Scientist: The target is ER membrane protein complex subunit 2 from Kickxellaceae, possibly just one domain of it: MLDKDPTNVLASKRLIAILKSQGQTSLAISELITYLDTHGNDFEAWIELSHLYLAQHMYSQAAFCLEEVILLQPANHFFHLQYAELQYTMGNLDLALKEYLRVVELSTDNVRGFYGVKLTADRLMAETKAAKKKENVPQPATLGRLSELATERLVSAYNRAGDTPKKTAENWLKG

The starting minibinder is: MADDDDDDDVTLAEMFLKYYDWIDETDDDDDDGDGGRFRFLSRADRRELREELKELLEKYKRRR

Predicted structure:
């Protein structure tokens, strides 16, 4: 019960903020982990921890934090986008593609999401041609079609911005 | 403008049909009840949405 006291929450968050402002990132991480042990439903604290891990280039730990955030806020496309970008950086392209598609499912006009779909599908196609059939990835024809569809959405988004020439955008995206 | 919106809807519908086909092939029983990690629609919800997307595509074909 004492760990759920609002006064204890404020004190913990103040300590963490002080440690961060002093550049004591490792201590801030330790205090935040201790805090989350008893306040595991505080998704904002999980976000803060993920940012601290990212600043330390601890990608797997940051990914774990984002998974906790997503469990608590499952319909927020921004967290799926961050997770997809992180998984792409880690080389987990099948998971990145699934999460980028989730982003555009949740936000059908999200340019970063469609760009992520195109980028990841293209990379998966290239890696599949270089190796044997990989499990848990779409066939190359499906990957190609996903890339084409994402490109069409990106071009459409640029046309809605008004002043971007459609042909120029198509050239950039087809690369 | 209306034609551009229709083309966007068709593009999205095809993309999601291919996405749901892929999920159904690779994420069998793990999505039911435990879809929290990825927050994908349940298998039943995906099936219902697939039918809505197919109907949307047929509607646009009839209008053309």
């Amino acid at each position: 019960m004492l760990d759920k006291d609002p006064t204890n929450v404020l004190a913990s968050k103040r300590l963490i903020a002080i440690l961060k402002s002093q550049g004591q990132t490792s201590l801030a991480i330790s205090e935040l982990i201790t805090y989350l042990d008893t306040h595991g439903n505080d998704f904002e604290a999980w976000i803060e921890l993920s940012h601290l891990y990212l600043a330390q280039h601890m990608y797997s730990q940051a990914a774990f934090c984002l998974e906790e955030v997503i469990l608590l806020q499952p319909a927020n496309h921004f967290f799926h986008l961050q997770y997809a970008e992180l998984q792409y950086t880690m080389g987990n392209l099948d998971l990145a593609l699934k999460e980028y598609l989730r982003v555009v499912e949740l936000s059908t006009d999200n340019v970063r999401g469609f760009y992520g779909v195109k980028l990841t599908a293209d990379r998966l196609m290239a890696e599949t041609k270089a190796a044997k059939k990989k499990e848990n990835v779409p066939q190359p024809a499906t990957l190609g079609r996903l890339s084409e569809l994402a490109t069409e959405r990106l071009v459409s988004a640029y046309n809605r911005a008004g002043d971007t020439p459609k042909k120029t955008a198509e050239n950039w995206l087809k690369g | 403008m209306a034609d551009d919106d229709d083309d966007d809807d068709v593009t999205l519908a095809e993309m999601f049909l291919k996405y749901y086909d892929w999920i159904d092939e690779t994420d069998d029983d793990d999505d039911d009840g435990d879809g929290g990690r990825f927050r994908f629609l349940s298998r039943a919800d995906r099936r219902e949405l697939r039918e809505e997307l197919k109907e949307l595509l047929e509607k646009y074909k009839r209008r053309r």

Colleague: All structures and binding effects here are computed, with no experimental test.

Scientist: Does swapping the binder's threonine 26 to aspartate outperform the starting design?

Colleague: No, it is predicted to underperform. Thr26, on the first helix, hydrogen-bonds to target Lys98 and rests against Asn136. Aspartate might pair with that lysine, yet the variant has no reliable placement, so threonine's shape may matter more than charge. The start remains the working design.

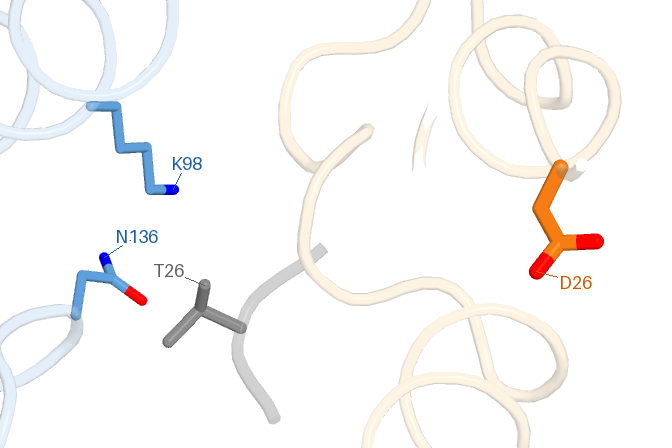
Threonine 26 to aspartate, overlaid on the earlier pose by target Lys98 and Asn136, with the old side chain gray, the new orange and target residues blue. Only one of the repeated predictions is pictured each time, with dashes for its possible hydrogen bonds; the description keeps to bonds found in a majority of the models.

Scientist: Can phenylalanine 40 to leucine out-bind it?

Colleague: No, the prediction is a tie. This loop residue trades contact with target Arg102 for Pro74, suggesting the ring is dispensable. Phe40 stays.

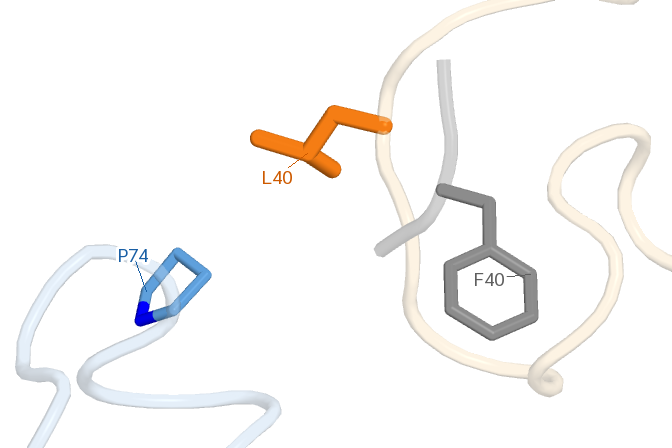
Phenylalanine 40 to leucine near target Pro74, with the old binder overlaid on the new pose.

Scientist: With aspartate 8 to glutamate, leucine 12 to histidine and tyrosine 20 to arginine, does binding go down?

Colleague: Yes, predicted binding drops, and the pose becomes uncertain. Asp8 forms salt bridges with target Arg153 and Arg160, Leu12 nestles against Thr108 and Phe114, and Tyr20 hydrogen-bonds to Glu105. A longer acid, a polar ring in a greasy spot or the lost tyrosine could each be responsible. None is kept.

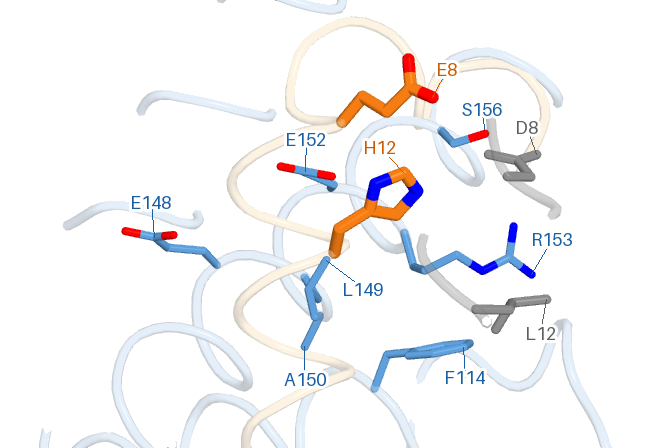
Leucine 12 to histidine and aspartate 8 to glutamate, overlaid on the earlier pose near target Phe114, Arg153 and Ser156.

Scientist: Evaluate leucine 49 to valine: better, worse or equivalent?

Colleague: A better binder, by prediction, and the new working design. Leu49, on the second helix, only grazes target Glu105, and valine makes no lasting contact. The gain may come from the loop resettling: binder Leu41 now meets Glu105 and Arg39 pairs with Glu99, while Phe40 leaves Arg102.

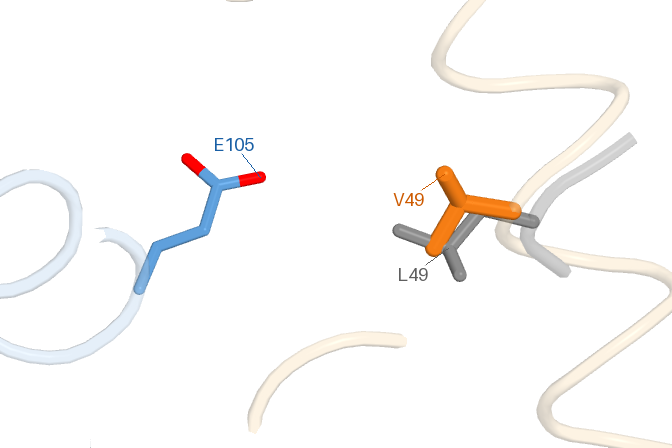
Leucine 49 to valine near target Glu105.

Scientist: Are aspartate 8 to leucine, glutamate 14 to lysine and phenylalanine 16 to asparagine beneficial together?

Colleague: No, they are predicted to be strongly detrimental, with no dependable pose, so they are dropped. Leucine cannot make Asp8's salt bridges, lysine puts a positive charge where Glu14 paired with target Arg145, and asparagine removes the ring lying on Val104 and Glu105. All three are plausible causes.

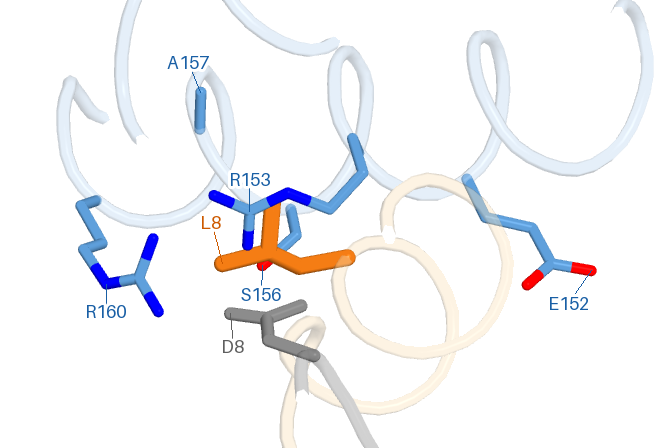
Aspartate 8 to leucine, overlaid on the earlier pose near target Arg153, Ser156 and Arg160.

Scientist: How do glutamate 14 to lysine and tyrosine 20 to tryptophan affect recognition?

Colleague: Predicted recognition suffers badly, and the binder finds no convincing position. Lys14 may be repelled by target Arg145, but tryptophan also removes the hydroxyl suited to Glu105, so the blame cannot be assigned. Both are discarded.

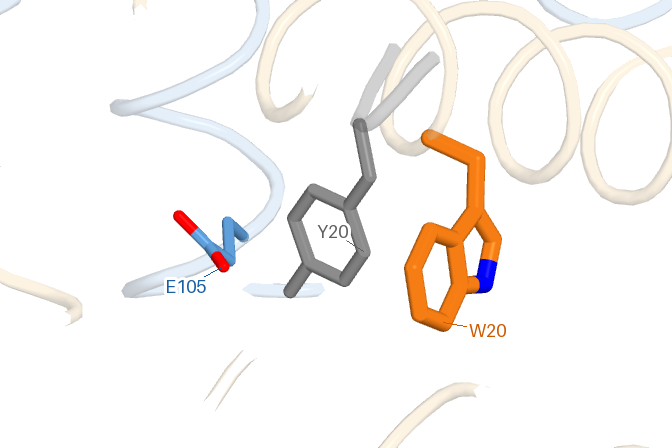
Tyrosine 20 to tryptophan, overlaid on the earlier pose near target Glu105.

Scientist: Does combining aspartate 8 to glutamine, phenylalanine 40 to leucine and leucine 41 to glycine outperform the working design?

Colleague: No, it underperforms in the model and is set aside. Neutral Gln8 hydrogen-bonds to target Arg153 but forms neither salt bridge. Gly41 gives up Glu105, Leu40 shifts from Lys98 to Pro74, and binder Arg39 loses its bonds to Glu99 and Arg102. Leu40 was harmless earlier, so the other two swaps are likelier causes.

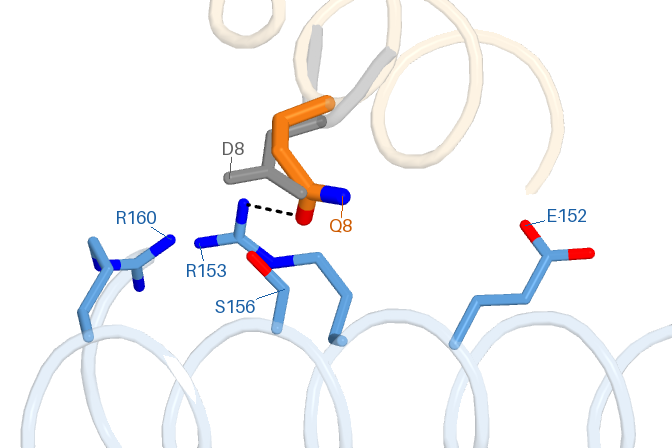
Aspartate 8 to glutamine near target Arg153, Ser156 and Arg160.

Scientist: Can aspartate 8 to glycine with leucine 41 to phenylalanine out-bind the working design?

Colleague: No, it is expected to fall far short, with no trustworthy pose, and isn't kept. Glycine removes the acid facing the target's arginines and may loosen the helix, while Phe41 adds bulk where leucine met Glu105. Every variant replacing Asp8 so far fares worse, though each carries other swaps.

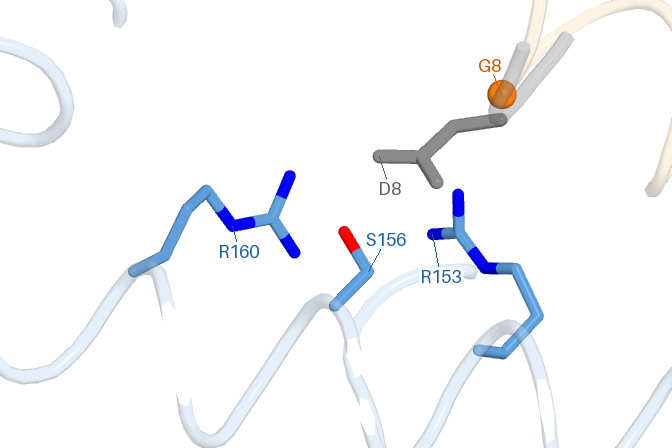
Aspartate 8 to glycine near target Arg153, Ser156 and Arg160.

Scientist: After threonine 11 to arginine, threonine 26 to glutamate and aspartate 27 to lysine, does binding fall?

Colleague: Yes, computed binding falls sharply and the placement is unreliable, so all three go. Thr11 sits against target Leu149 and Arg153 and hydrogen-bonds to Glu152, so arginine could bring crowding and repulsion. Position 26 again trades threonine for an acid. Asp27 has no stable contact to lose.

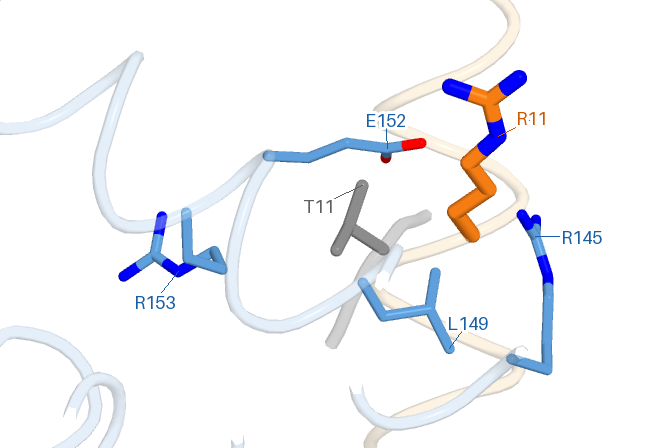
Threonine 11 to arginine, overlaid on the earlier pose near target Leu149, Glu152 and Arg153.

Scientist: How would you rate lysine 18 to glutamate?

Colleague: A much worse binder in the prediction, with no credible pose, so Lys18 stays. It lies along target Thr142 and Arg145. An acid looks attractive beside arginine, so charge pairing with the target doesn't explain this. Perhaps lysine's long hydrocarbon stem matters, or glutamate repels the binder's own Glu14.

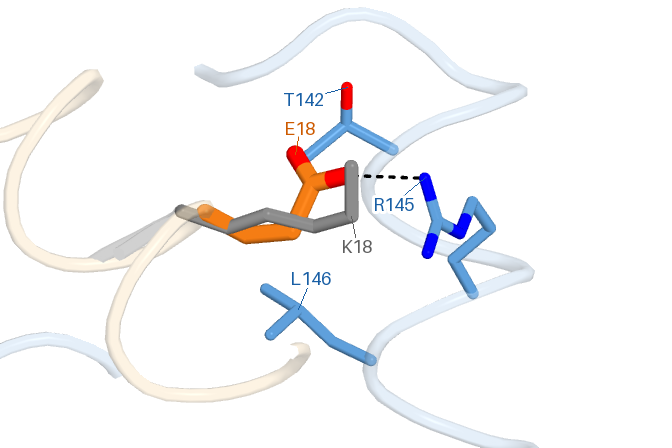
Lysine 18 to glutamate near target Thr142, Arg145 and Leu146.

Scientist: Can aspartate 5 to glutamate with isoleucine 23 to leucine be regarded as beneficial?

Colleague: Yes, the pair is predicted to help and joins the working design. Position 5 actually loses its salt bridge to target Arg160, and Leu23 touches Lys98 as isoleucine did. In the loop, binder Arg39 gains a salt bridge to Glu67 and Phe40 reaches Glu99. The benefit may be indirect, and neither swap can be credited alone.

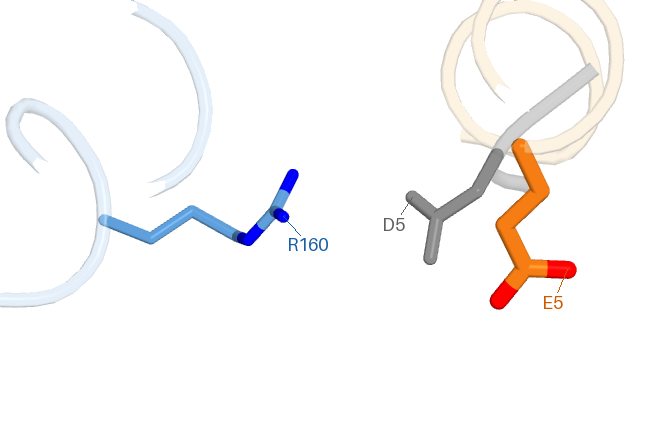
Aspartate 5 to glutamate near target Arg160.

Scientist: What do phenylalanine 38 to leucine and arginine 39 to methionine do for recognition?

Colleague: Modelled recognition is essentially the same, so neither is adopted here. Leu38 retains contact with target Leu71. Met39 gives up salt bridges to Glu67 and Glu99 but lies against Ile70 and Tyr83 and keeps the backbone hydrogen bond to Arg102. The charge at 39 seems replaceable.

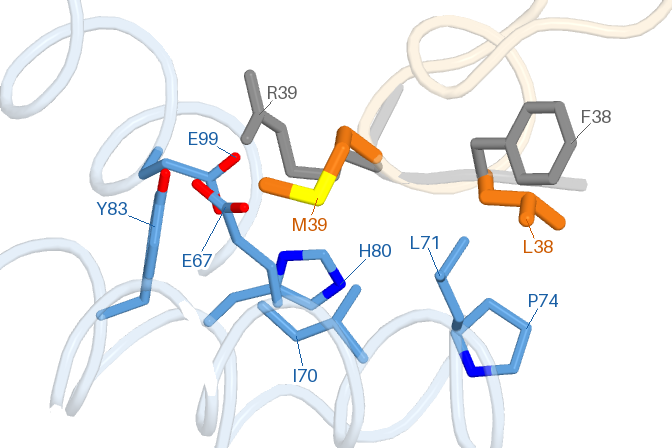
Arginine 39 to methionine and phenylalanine 38 to leucine near target Glu67, Ile70, Leu71, Tyr83 and Glu99.

Scientist: Does a variant with threonine 11 to isoleucine, aspartate 31 to lysine and phenylalanine 38 to leucine outperform the working design?

Colleague: Yes, it is predicted to, and all three carry forward. Ile11 loses the hydrogen bond to target Glu152 but fits against Leu149, Glu152 and Arg153, where a nonpolar side chain may suit the leucine and the charged residues' stems. Leu38 moves from Leu71 to Glu67, Tyr83 and Leu95, while position 31 stays off the target. Binder Lys18 also gains Leu146, and Arg39 loses its Glu67 salt bridge. No swap's share is isolated.

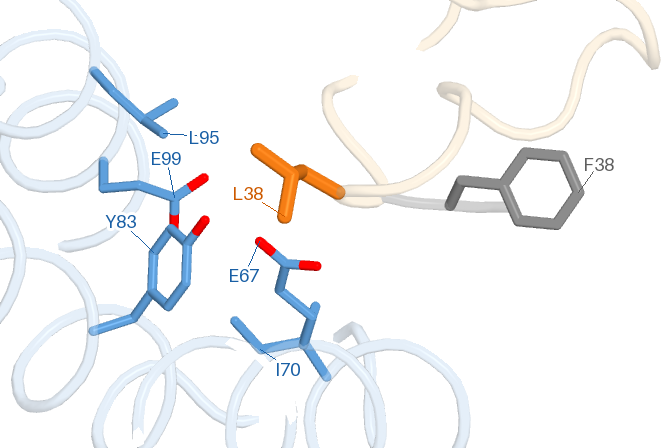
Phenylalanine 38 to leucine near target Glu67, Tyr83 and Leu95, with the old binder overlaid on the new pose.

Scientist: Can tyrosine 19 to phenylalanine with aspartate 29 to arginine out-bind that design?

Colleague: No, they tie in the model and aren't retained. Phe19 loses the hydrogen bonds to the target backbone at Lys98 and Arg102, but still covers those residues and Leu101. The ring probably matters more than the hydroxyl. Position 29 makes no persistent contact either way.

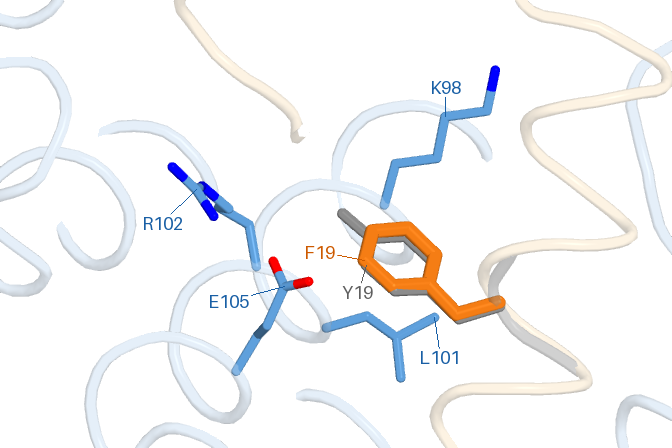
Tyrosine 19 to phenylalanine near target Lys98, Leu101 and Arg102.

Scientist: Does binding decline with tyrosine 19 to phenylalanine, aspartate 32 to leucine and arginine 39 to glycine?

Colleague: No, predicted binding stays level, and the working design stands. Phe19 behaves as before, and position 32 remains out of contact. Gly39 lets go of target Leu71 and Pro74 yet keeps the bond to Arg102, which needs only backbone.

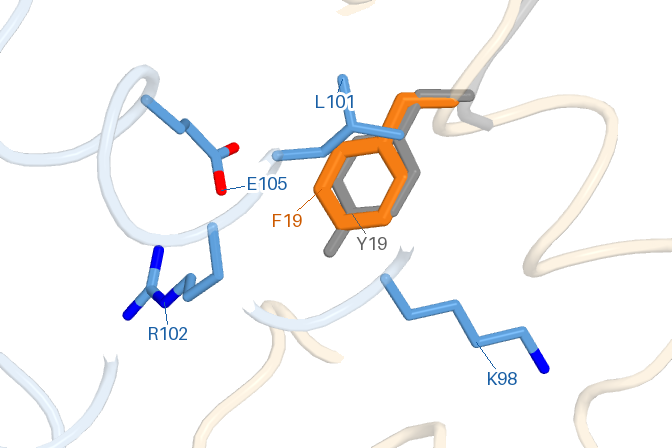
Tyrosine 19 to phenylalanine beside target Lys98, Leu101 and Arg102.

Scientist: What is the verdict on tyrosine 19 to phenylalanine, phenylalanine 40 to arginine and leucine 41 to arginine?

Colleague: Equivalent, by prediction, so nothing changes. Phe19 again keeps its ring contacts. Arg40 forms a salt bridge with target Glu99 but sits near positive Lys98, and Arg41 pairs with Glu105. Repulsion and the cost of shedding water may offset these new pairs.

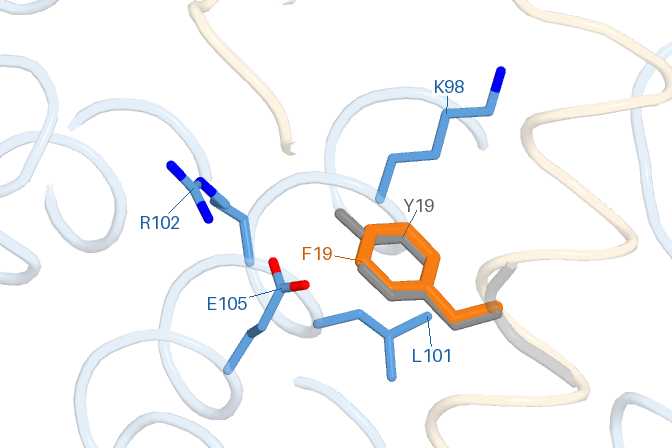
Tyrosine 19 to phenylalanine, shown with target Lys98, Leu101, Arg102 and Glu105.

Scientist: Is aspartate 29 to arginine beneficial by itself?

Colleague: No, it is computed to be inconsequential and is left out. Neither side chain engages the target consistently, which probably explains why reversing the charge matters little, despite some shuffling of contacts elsewhere.

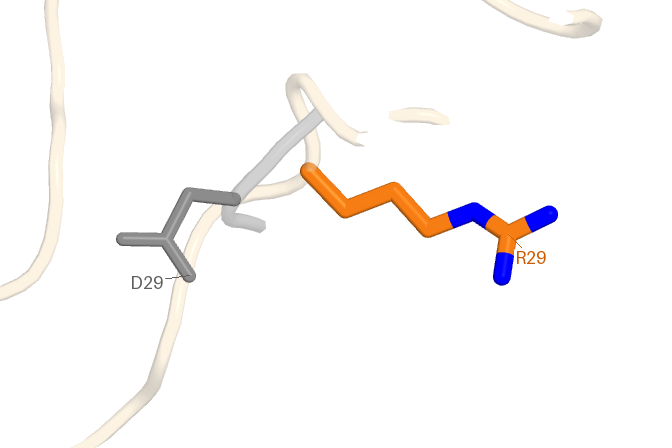
Aspartate 29 to arginine, with no target residue close enough to draw.

Scientist: Which design comes out best overall?

Colleague: The one carrying Glu5, Ile11, Leu23, Lys31, Leu38 and Val49. It is predicted to bind far better than the start, with a confidently modelled interface.

Its sequence is: MADDEDDDDVILAEMFLKYYDWLDETDDDDKDGDGGRLRFLSRADRREVREELKELLEKYKRRR

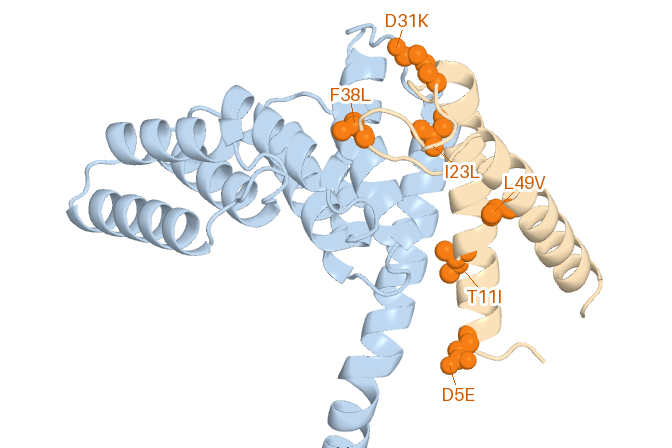
The final complex, with the target pale blue, the binder pale orange and side chains that differ from the start as orange spheres.

Scientist: So what does this target want from a binder?

Colleague: The predictions favor a helix with a nonpolar and aromatic face: Ile11 on target Leu149, Leu12 and Met15 on Phe114, Phe16 on Val104, and an aromatic ring at 19 on Leu101. Trp22 reaches from Leu97 to Pro138, though it and Met15 are never varied. Around that face, they favor acidic Asp8 and Glu14 opposite the target's arginines, Lys18 along Thr142 and Arg145, Tyr20 at Glu105, and Thr26 at Lys98. The binder's loop is more forgiving at 38 to 40, and extra salt bridges from 40 and 41 bring no predicted gain.

Avoid acids at 18 and 26, even though positive target residues lie nearby. On the weaker evidence of combined swaps, also avoid replacing Asp8 or Tyr20, putting polar residues at 12 or 16, and placing positive charges at 11 or 14.